Designing a minibinder for a LON peptidase substrate-binding domain

The target is a LON peptidase substrate-binding domain-containing protein from a Phycisphaerales bacterium. Its site includes an exposed strand near the N-terminus, a sheet surface bearing both hydrophobic and charged side chains, and neighbouring loops and helices.

Target sequence: MSDPSVQTVRVNFARPFPVFPLARVSLLPHAVLPLFIFEKRYRQMVEHVLDTHGQIAMAVFRGDEYRYNYENSPAIQPAVCIGQITQHERREDGTYRIMLHGVCRARVMDELAPDDEHLYRRAVLRPIEKDEQDESLVRVRRDVLEHLKSKPLADTGGAKRVLSALDERPDLPTPAILELITLGVVAPIDEGDTLYRLLEEGDAAQRARIIKQTLRGYEHLLGKAVEQYDPDAPKGVSWN

Starting binder, 71 residues: SSYSRRVFDDDGNYYEFNIDFIIEFPEDPEEFLARHFRQRALPDGFEDFDEDEIEEEIEEMAELVEEYLER

Computed backbone of the complex, before any changes:
């Protein structure tokens, strides 16, 4: 095939998925994540999936248990992003370089512990994406972009980068735009669990509301920083 | 547009997803990979890895990323 103008992947939820957990949300639909795979259990995982569907569930560790129990199966949050391996390279030492393309949100329904045949954990998943036509999201798209273009948000580095990327990509549907804003604007300012809340939310309109609330909080902080500036204040208390 | 759809066949329930879009645009692939690579560090970090080997991996993976983004 020389013209991949429309590409789709099939995801079969009747079978369990290998789980690759990390400390933070690392993958969302339409995102690209390069990974270096060096651990024995995850090298086996890659070998197994390359013989089948090439799909891995990117999960998020719950709390701090992974810091002291990493080699076992520290608890994970129930929402995951399924990724498709779209490129890989196997090295002579058995390690892998892979490129994951984010496919969809899913929820863990059941976990299968590692065993003699699978050194890695697996999960039974259910999709949580709301099947919604982009046409029904026109107002959502307009509102979030108008918000991002408003001051003081528009002057931030994150908003500038996202808006510039959108100028180059007029074909992005609203859900992809929301993921771009999430990774480019929300992630850099997230001090809590907002990224995970956006991962676990399958409804684009609801994700837009979460983004809006987050951005309102951020612009409020930016406004307070400007209002609190006092030219008579000691130099060491000025904002950056 | 990005959406999911349920399809049945002999092997079970399938959903089809559009993967035509890439929403991350690294300004510098090596910088992007270094950030993501180190953010994935094991609890003991990279203490068990040769720094030269890590840097070589980042450079080679940057080539992979550049190739992927050109599609």

Every structure and every effect on binding described here is computed, not measured. Each variant is made from the best design so far, the incumbent, and compared with it. Mutated residues always belong to the binder.

1. What happens on changing Phe32 to Lys in the first helix, where the ring only grazes target Pro34? The mutation is predicted to be harmless, and the incumbent stays. Lys32 makes no lasting contact, suggesting that the ring contributes little in this pose.

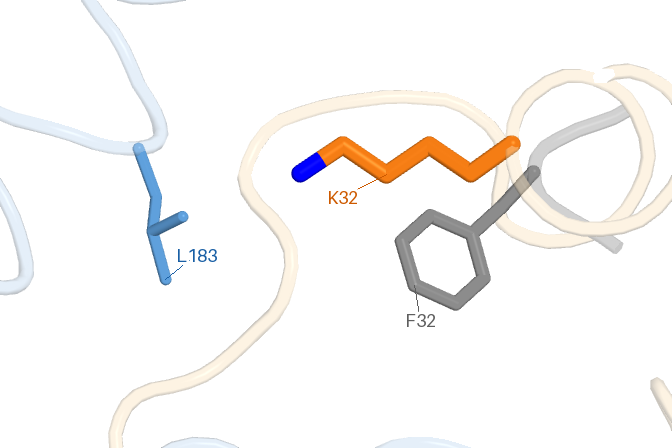
Phe32 to Lys near target Leu183, with the old binder overlaid on the new pose, the old side chain gray, the new orange and the target blue. Throughout, dashed lines are the polar contacts of just the one model drawn; only those that persist from model to model count as bonds in the text.

2. What about Tyr14 to Arg, Arg40 to Asp and Leu64 to Val? Tyr14, in the second strand, lies against target Arg10 and Asn12; Arg40, in the first helix, against target Phe20 and Leu22; and Leu64, in the second helix, brushes target Arg97 and Met99. The set is predicted to be neutral and is not kept. Asp40 forms a salt bridge with target Arg67, perhaps offsetting the packing lost at position 14, while Val64 remains marginal.

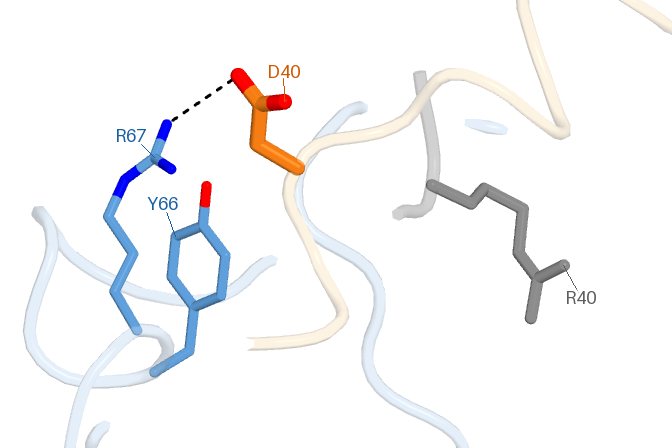
Arg40 to Asp beside target Tyr66 and Arg67, with the old binder overlaid on the new pose.

3. How does the loop after the second strand take Phe21 to Arg and Ile23 to Asn? Phe21 touches target His30, Leu172 and Pro173, while Ile23 pairs backbones with target His30 and reaches target Ala176 and Leu180. The pair is predicted to be harmless, leaving the incumbent in place. Arg21 meets target Val32, His101 and Arg169, which may compensate for Asn23 losing its hold.

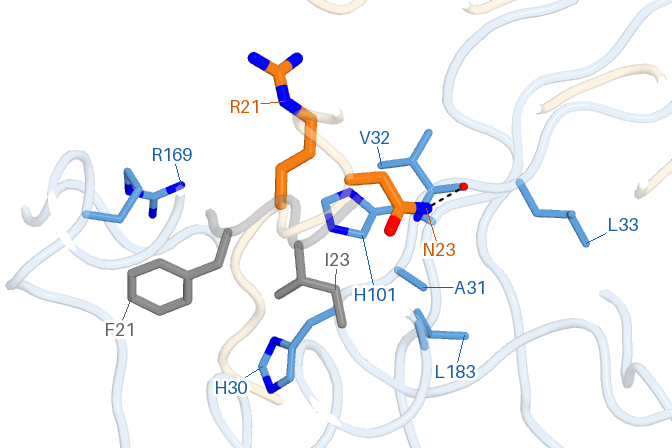
Phe21 to Arg and Ile23 to Asn, with target His30, Val32, His101 and Arg169.

4. What follows from Phe17 to Leu and Leu33 to Tyr? Phe17, in the second strand, rests on target Val11, Val103 and Cys104, and Leu33, in the first helix, on target Pro34. This variant is predicted to be harmful and is dropped. No reliable pose emerges, so contacts cannot tell which mutation is responsible.

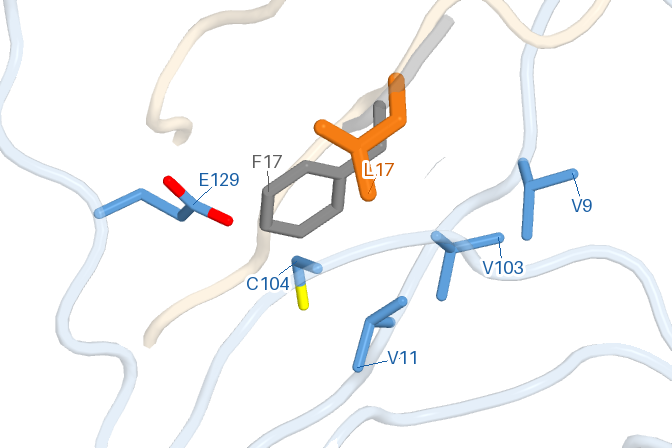
Phe17 to Leu, with target Val9, Val11, Val103 and Cys104.

5. How do Tyr15 to Ile, Arg40 to Tyr and Leu42 to Met fare? Tyr15 pairs backbones with target Val11 and touches target Phe13 and Pro127, Arg40 contacts target Phe20 and Leu22, and loop residue Leu42 skims target Phe38 and Tyr70. They are predicted to be harmless but are not retained. Ile15 and Tyr40 preserve the old contacts, which probably explains the tolerance. Tyr40 adds a hydrogen bond to target Tyr70, while Met42 disengages.

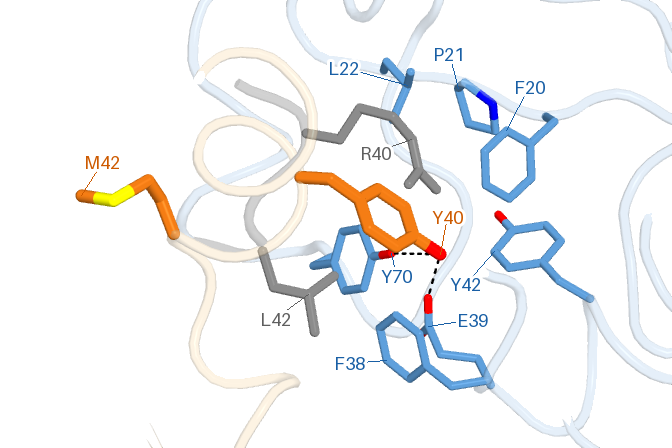
Arg40 to Tyr and Leu42 to Met, with target Phe20, Leu22, Phe38 and Tyr70.

6. What comes of Asn13 to Glu, Arg40 to Val and Phe49 to Trp? Asn13 pairs backbones with target Phe13, Arg40 lies on target Phe20 and Leu22, and loop residue Phe49 on target Phe38. The predicted effect is neutral, so the incumbent stands. Glu13 loses the backbone bond, Val40 touches target Leu22 and Ser26, and Trp49 moves to target Phe36, apparently an even trade.

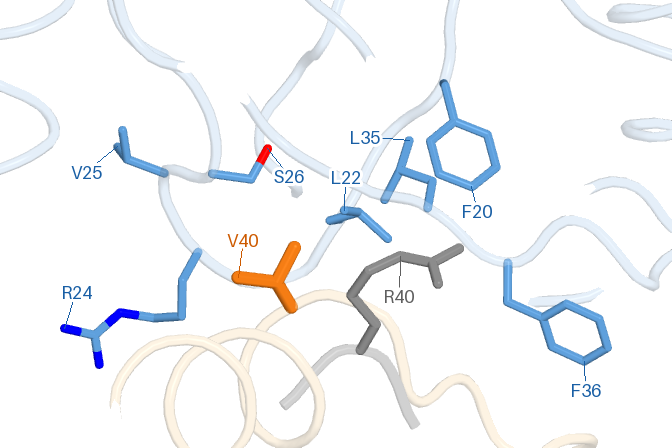
Arg40 to Val, with target Phe20, Leu22 and Ser26.

7. What does Asp20 to Tyr do in the loop, where the aspartate touches target Val6 and bonds to the backbone of target Gln7? It is predicted to be harmless and is not adopted. Tyr20 reaches target Leu172 and Pro173, but binder Phe21 gives up target His30 and Leu172, so the two rings may compete for one surface.

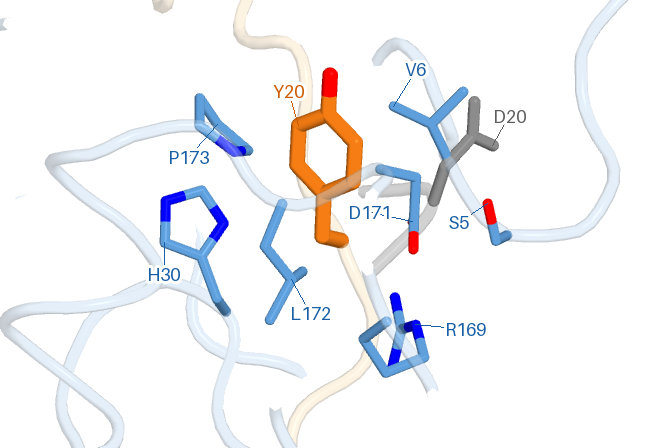
Asp20 to Tyr, with target Val6, His30, Leu172 and Pro173.

8. What about Asn13 to Gln, Tyr68 to Ile and Arg71 to Thr? Asn13 pairs with target Phe13; Tyr68, in the second helix, covers target Val32, Gln87 and Met99 and bonds to target Thr86; and the terminal Arg71 has no steady partner. These are predicted to be neutral, and none is kept. Gln13 loses the pairing, Ile68 retains only target Met99, and Thr71 stays free, so the lost contacts seem dispensable.

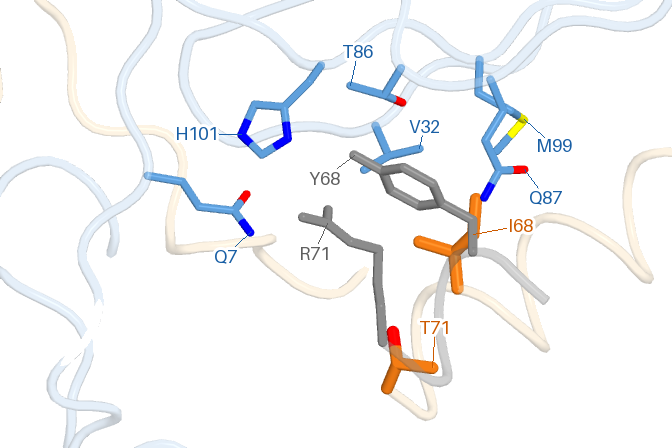
Tyr68 to Ile and Arg71 to Thr, with target Val32, Thr86, Gln87 and Met99.

9. What happens with Asn13 to Thr, Ile19 to Val and Glu24 to Phe? Asn13 pairs with target Phe13, Ile19 pairs with target Gln7 and touches target Val9 and His101, and loop residue Glu24 is unengaged. The combination is predicted to be helpful and becomes the incumbent. The pose shifts, with Phe24 settling against target Arg161, Val162, Ala165, Leu180 and Gly184. Thr13 loses its pairing, while Val19 keeps its own and reaches target Val103. Covering a largely nonpolar helical patch with a ring plausibly helps, though no mutation is tested alone.

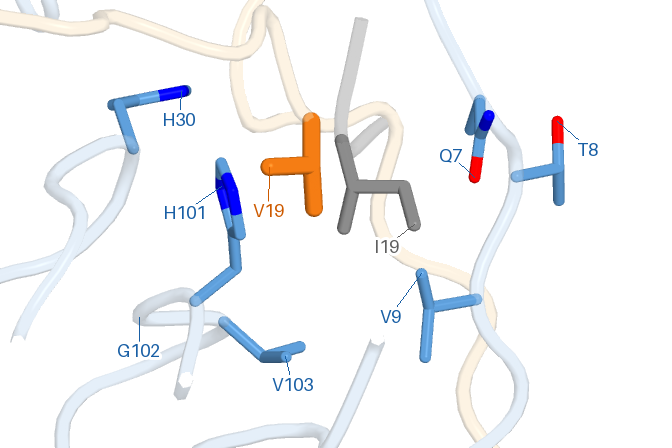
Ile19 to Val, with target Gln7, Val9, His101 and Val103.

10. How does the second helix take Val65 to Ser, where valine sits on target Pro34 and Met99? The mutation is predicted to be harmful and is discarded. Ser65 hardly reaches either partner, and a small polar group probably suits this hydrophobic spot poorly.

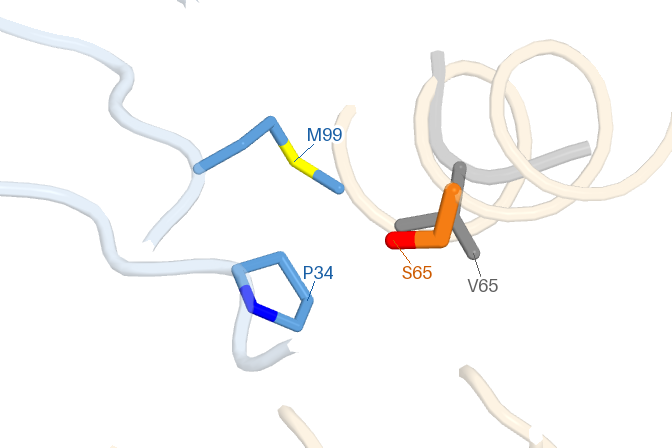
Val65 to Ser, with target Pro34 and Met99.

11. What follows from Phe21 to Leu, Glu57 to Arg and Val65 to Ala? Phe21 now touches target Gln7 and His101, Glu57 in the second helix forms salt bridges with target Arg91 and Arg97, and Val65 contacts target Pro34 and Met99. Predicted to be very harmful, the set is rejected. There is no dependable pose to inspect. Repulsion between arginines and reduced packing at position 65 are plausible causes, but cannot be separated from the change at 21.

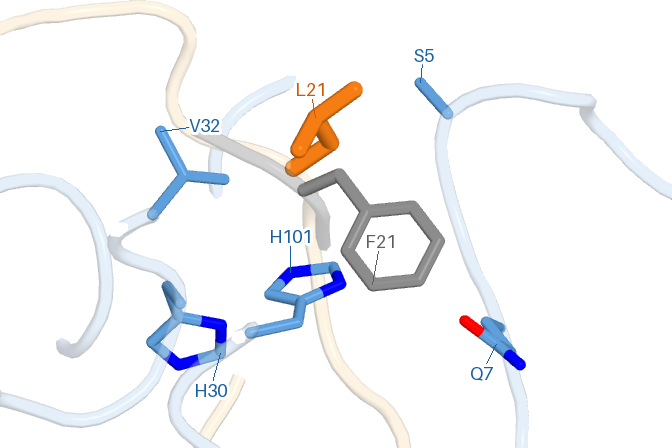
Phe21 to Leu, with target Gln7, His30, Val32 and His101.

12. How do Ser4 to Met and Leu64 to Phe fare? Ser4, in the first strand, has no regular contact, and Leu64 touches only target Arg97. The pair is predicted to be helpful and is carried forward. Met4 reaches target Glu129 and Asp131, while Phe64 spreads over target Gln87 to Glu89 and Arg97 to Met99. The ring may span a gap that leucine and valine leave open, although Met4 could also account for the gain.

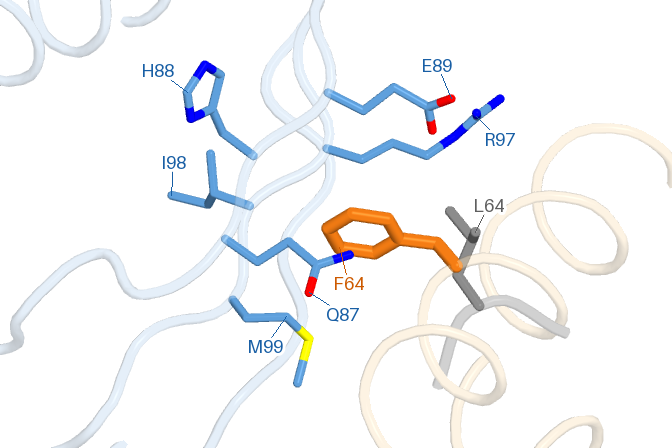
Leu64 to Phe, with target Gln87, Glu89, Arg97 and Met99.

13. What comes of Phe17 to Gly and Pro43 to Trp? Phe17 lies against target Val11, Val103 and Cys104, while loop residue Pro43 now lacks a steady contact. The variant is predicted to be harmful, and the incumbent stays. Gly17 keeps the backbone pairing with target Val9 but loses the packing, and Trp43 touches target Tyr66. Together with variant 4, this suggests that the ring at 17 matters, though neither isolates it.

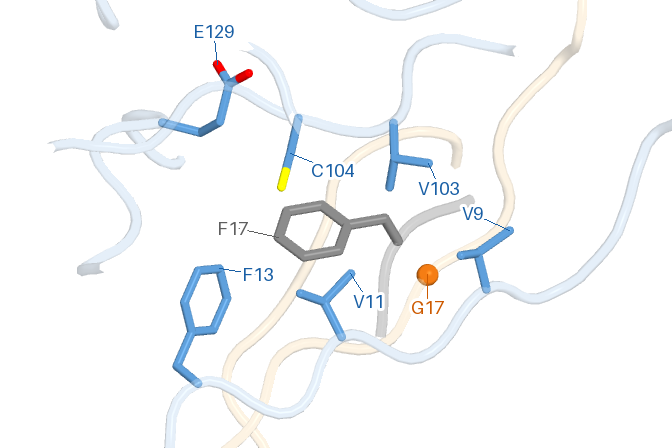
Phe17 to Gly, with target Val9, Val11, Val103 and Cys104.

14. What about Phe21 to Arg, His36 to Leu and Tyr68 to Phe? Phe21 touches target Ser5, Gln7, Val32 and His101, His36 in the first helix is unengaged, and Tyr68 bonds to target Thr86 while lying on target Gln87 and Met99. Together they are predicted to be helpful, giving a new incumbent. Arg21 keeps only backbone bonds, Leu36 meets target Leu33, and Phe68 exchanges the hydrogen bond for contact with target Val32. Added hydrophobic contact may explain the gain, but individual shares are unknown.

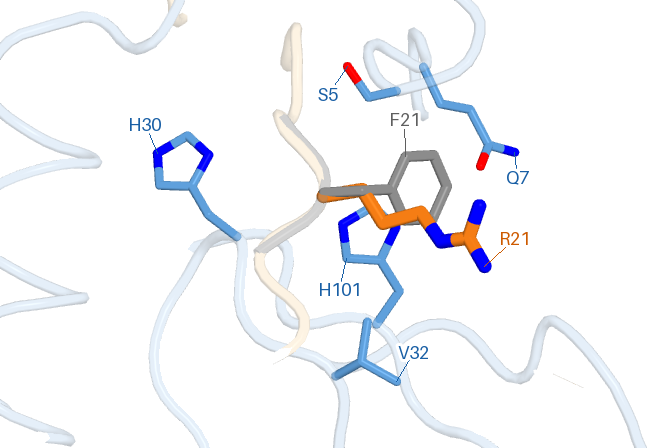
Phe21 to Arg, with target Ser5, Gln7, Val32 and His101.

15. What happens with Ile22 to Met, Phe25 to Ala and Met61 to Tyr? In the loop, Ile22 nestles against target His30, Ala176 and Leu180, and Phe25 against target Pro34. In the second helix, Met61 covers target Pro34, Leu35, Phe36 and Arg97. The set is predicted to be very harmful and is dropped. Met22 stays engaged, but Tyr61 loses target Arg97, and both Ala25 and binder Leu33 leave target Pro34. Thinner packing around that proline is one possible cause.

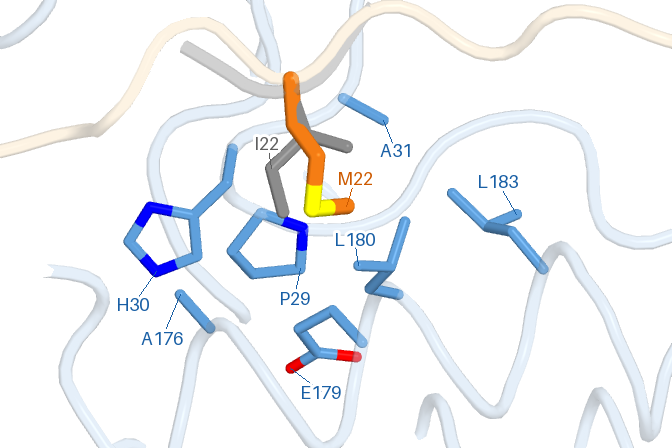
Ile22 to Met, with target His30, Ala176, Glu179 and Leu180.

16. How do Ile23 to Asp, Arg40 to Leu and Pro43 to Gln fare? Ile23 now only brushes target Val32, Arg40 touches target Phe20, Leu22 and Phe38 and forms a salt bridge with target Glu39, and Pro43 is free. The trio is predicted to be helpful and is kept. Asp23 remains peripheral, Leu40 holds target Phe38, and Gln43 meets target Phe38, Glu39, Tyr42 and Tyr70. This wider loop contact may outweigh the lost salt bridge, though the mutations are not separated.

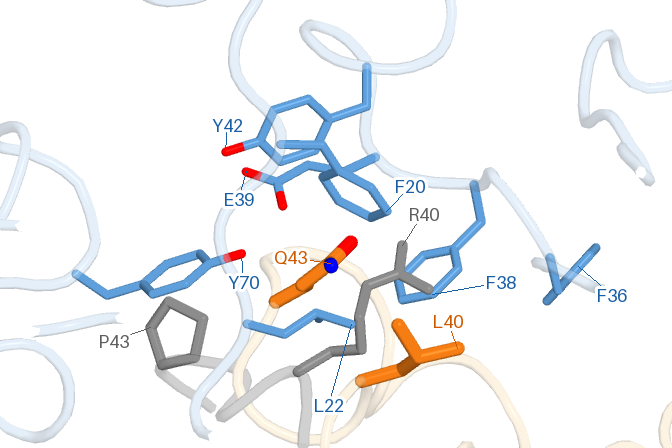
Arg40 to Leu and Pro43 to Gln, with target Phe38, Glu39, Tyr42 and Tyr70.

17. What does Asp20 to Thr do, where aspartate touches target His30, Leu172 and Pro173 and lies near target Asp171? It is predicted to be helpful and joins the incumbent. Thr20 keeps the backbone bonds to target His30 and His101 and adds a hydrogen bond to target Arg169. Relief of charge repulsion probably contributes. Tyrosine also removes the charge in variant 7, without benefit, but in an earlier pose and at a cost to its neighbour's contacts.

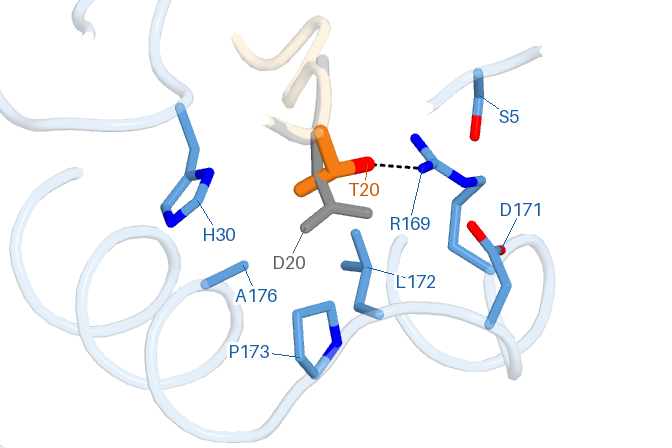
Asp20 to Thr, with target His30, Arg169, Asp171 and Leu172.

18. What follows from Tyr14 to Leu, Ile22 to Leu and Phe32 to Tyr? Tyr14 bonds to target Arg10 and touches target Asn12, Ile22 contacts target His30, Ala176 and Leu180, and Phe32 now rests on target Leu33 and Pro34. The variant is predicted to be very harmful and is rejected. Leu14 loses target Arg10, Leu22 trades target Ala176 for Leu172, and Tyr32 makes only glancing contact. Both variants replacing Ile22 fare badly, hinting that its shape matters, though each carries other mutations.

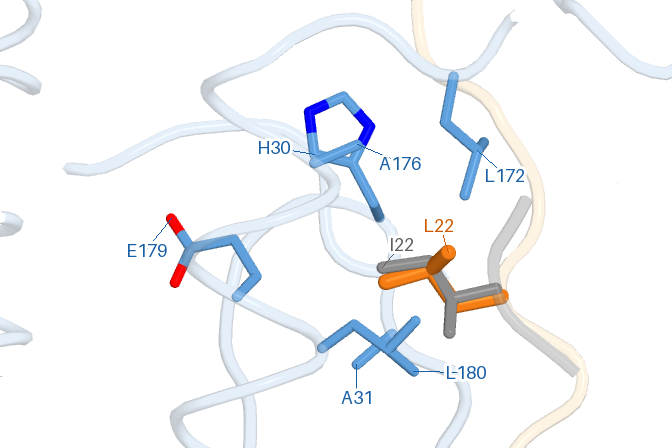
Ile22 to Leu, with target His30, Leu172, Ala176 and Leu180.

The best design combines variants 9, 12, 14, 16 and 17. It is predicted to be far better than the start, with a confidently modelled interface.

Final sequence: SSYMRRVFDDDGTYYEFNVTRIDFFPEDPEEFLARLFRQLALQDGFEDFDEDEIEEEIEEMAEFVEEFLER

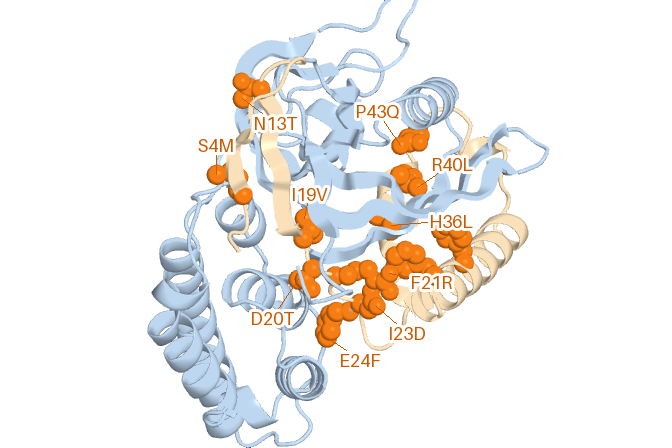
The final complex, with the target pale blue, the binder pale orange and side chains that differ from the start as orange spheres.

The predictions favor a binder strand whose Tyr15, Phe17 and Val19 pair with target Val11, Val9 and Gln7, with the ring at 17 covering nearby hydrophobic residues. In the following loop they favor a small, neutral hydrogen-bonding residue at 20, with branched Ile22 and aromatic Phe24 against the target's helices. Binder Leu36, Leu40 and Gln43 extend the interface toward target Phe38 and Tyr70. On the second helix, the favored pattern is hydrophobic Met61 and Val65, aromatic Phe64 and Phe68, and acidic Glu57 facing target Arg91 and Arg97.

Of these preferences, only Thr20 and Val65 rest on single mutations; the others are inferred from combined changes and contacts. The predictions argue against a negative charge beside target Asp171, a positive charge at binder position 57, a small polar residue at 65, replacing Phe17 or Ile22, and thinning the hydrophobic cover over target Pro34.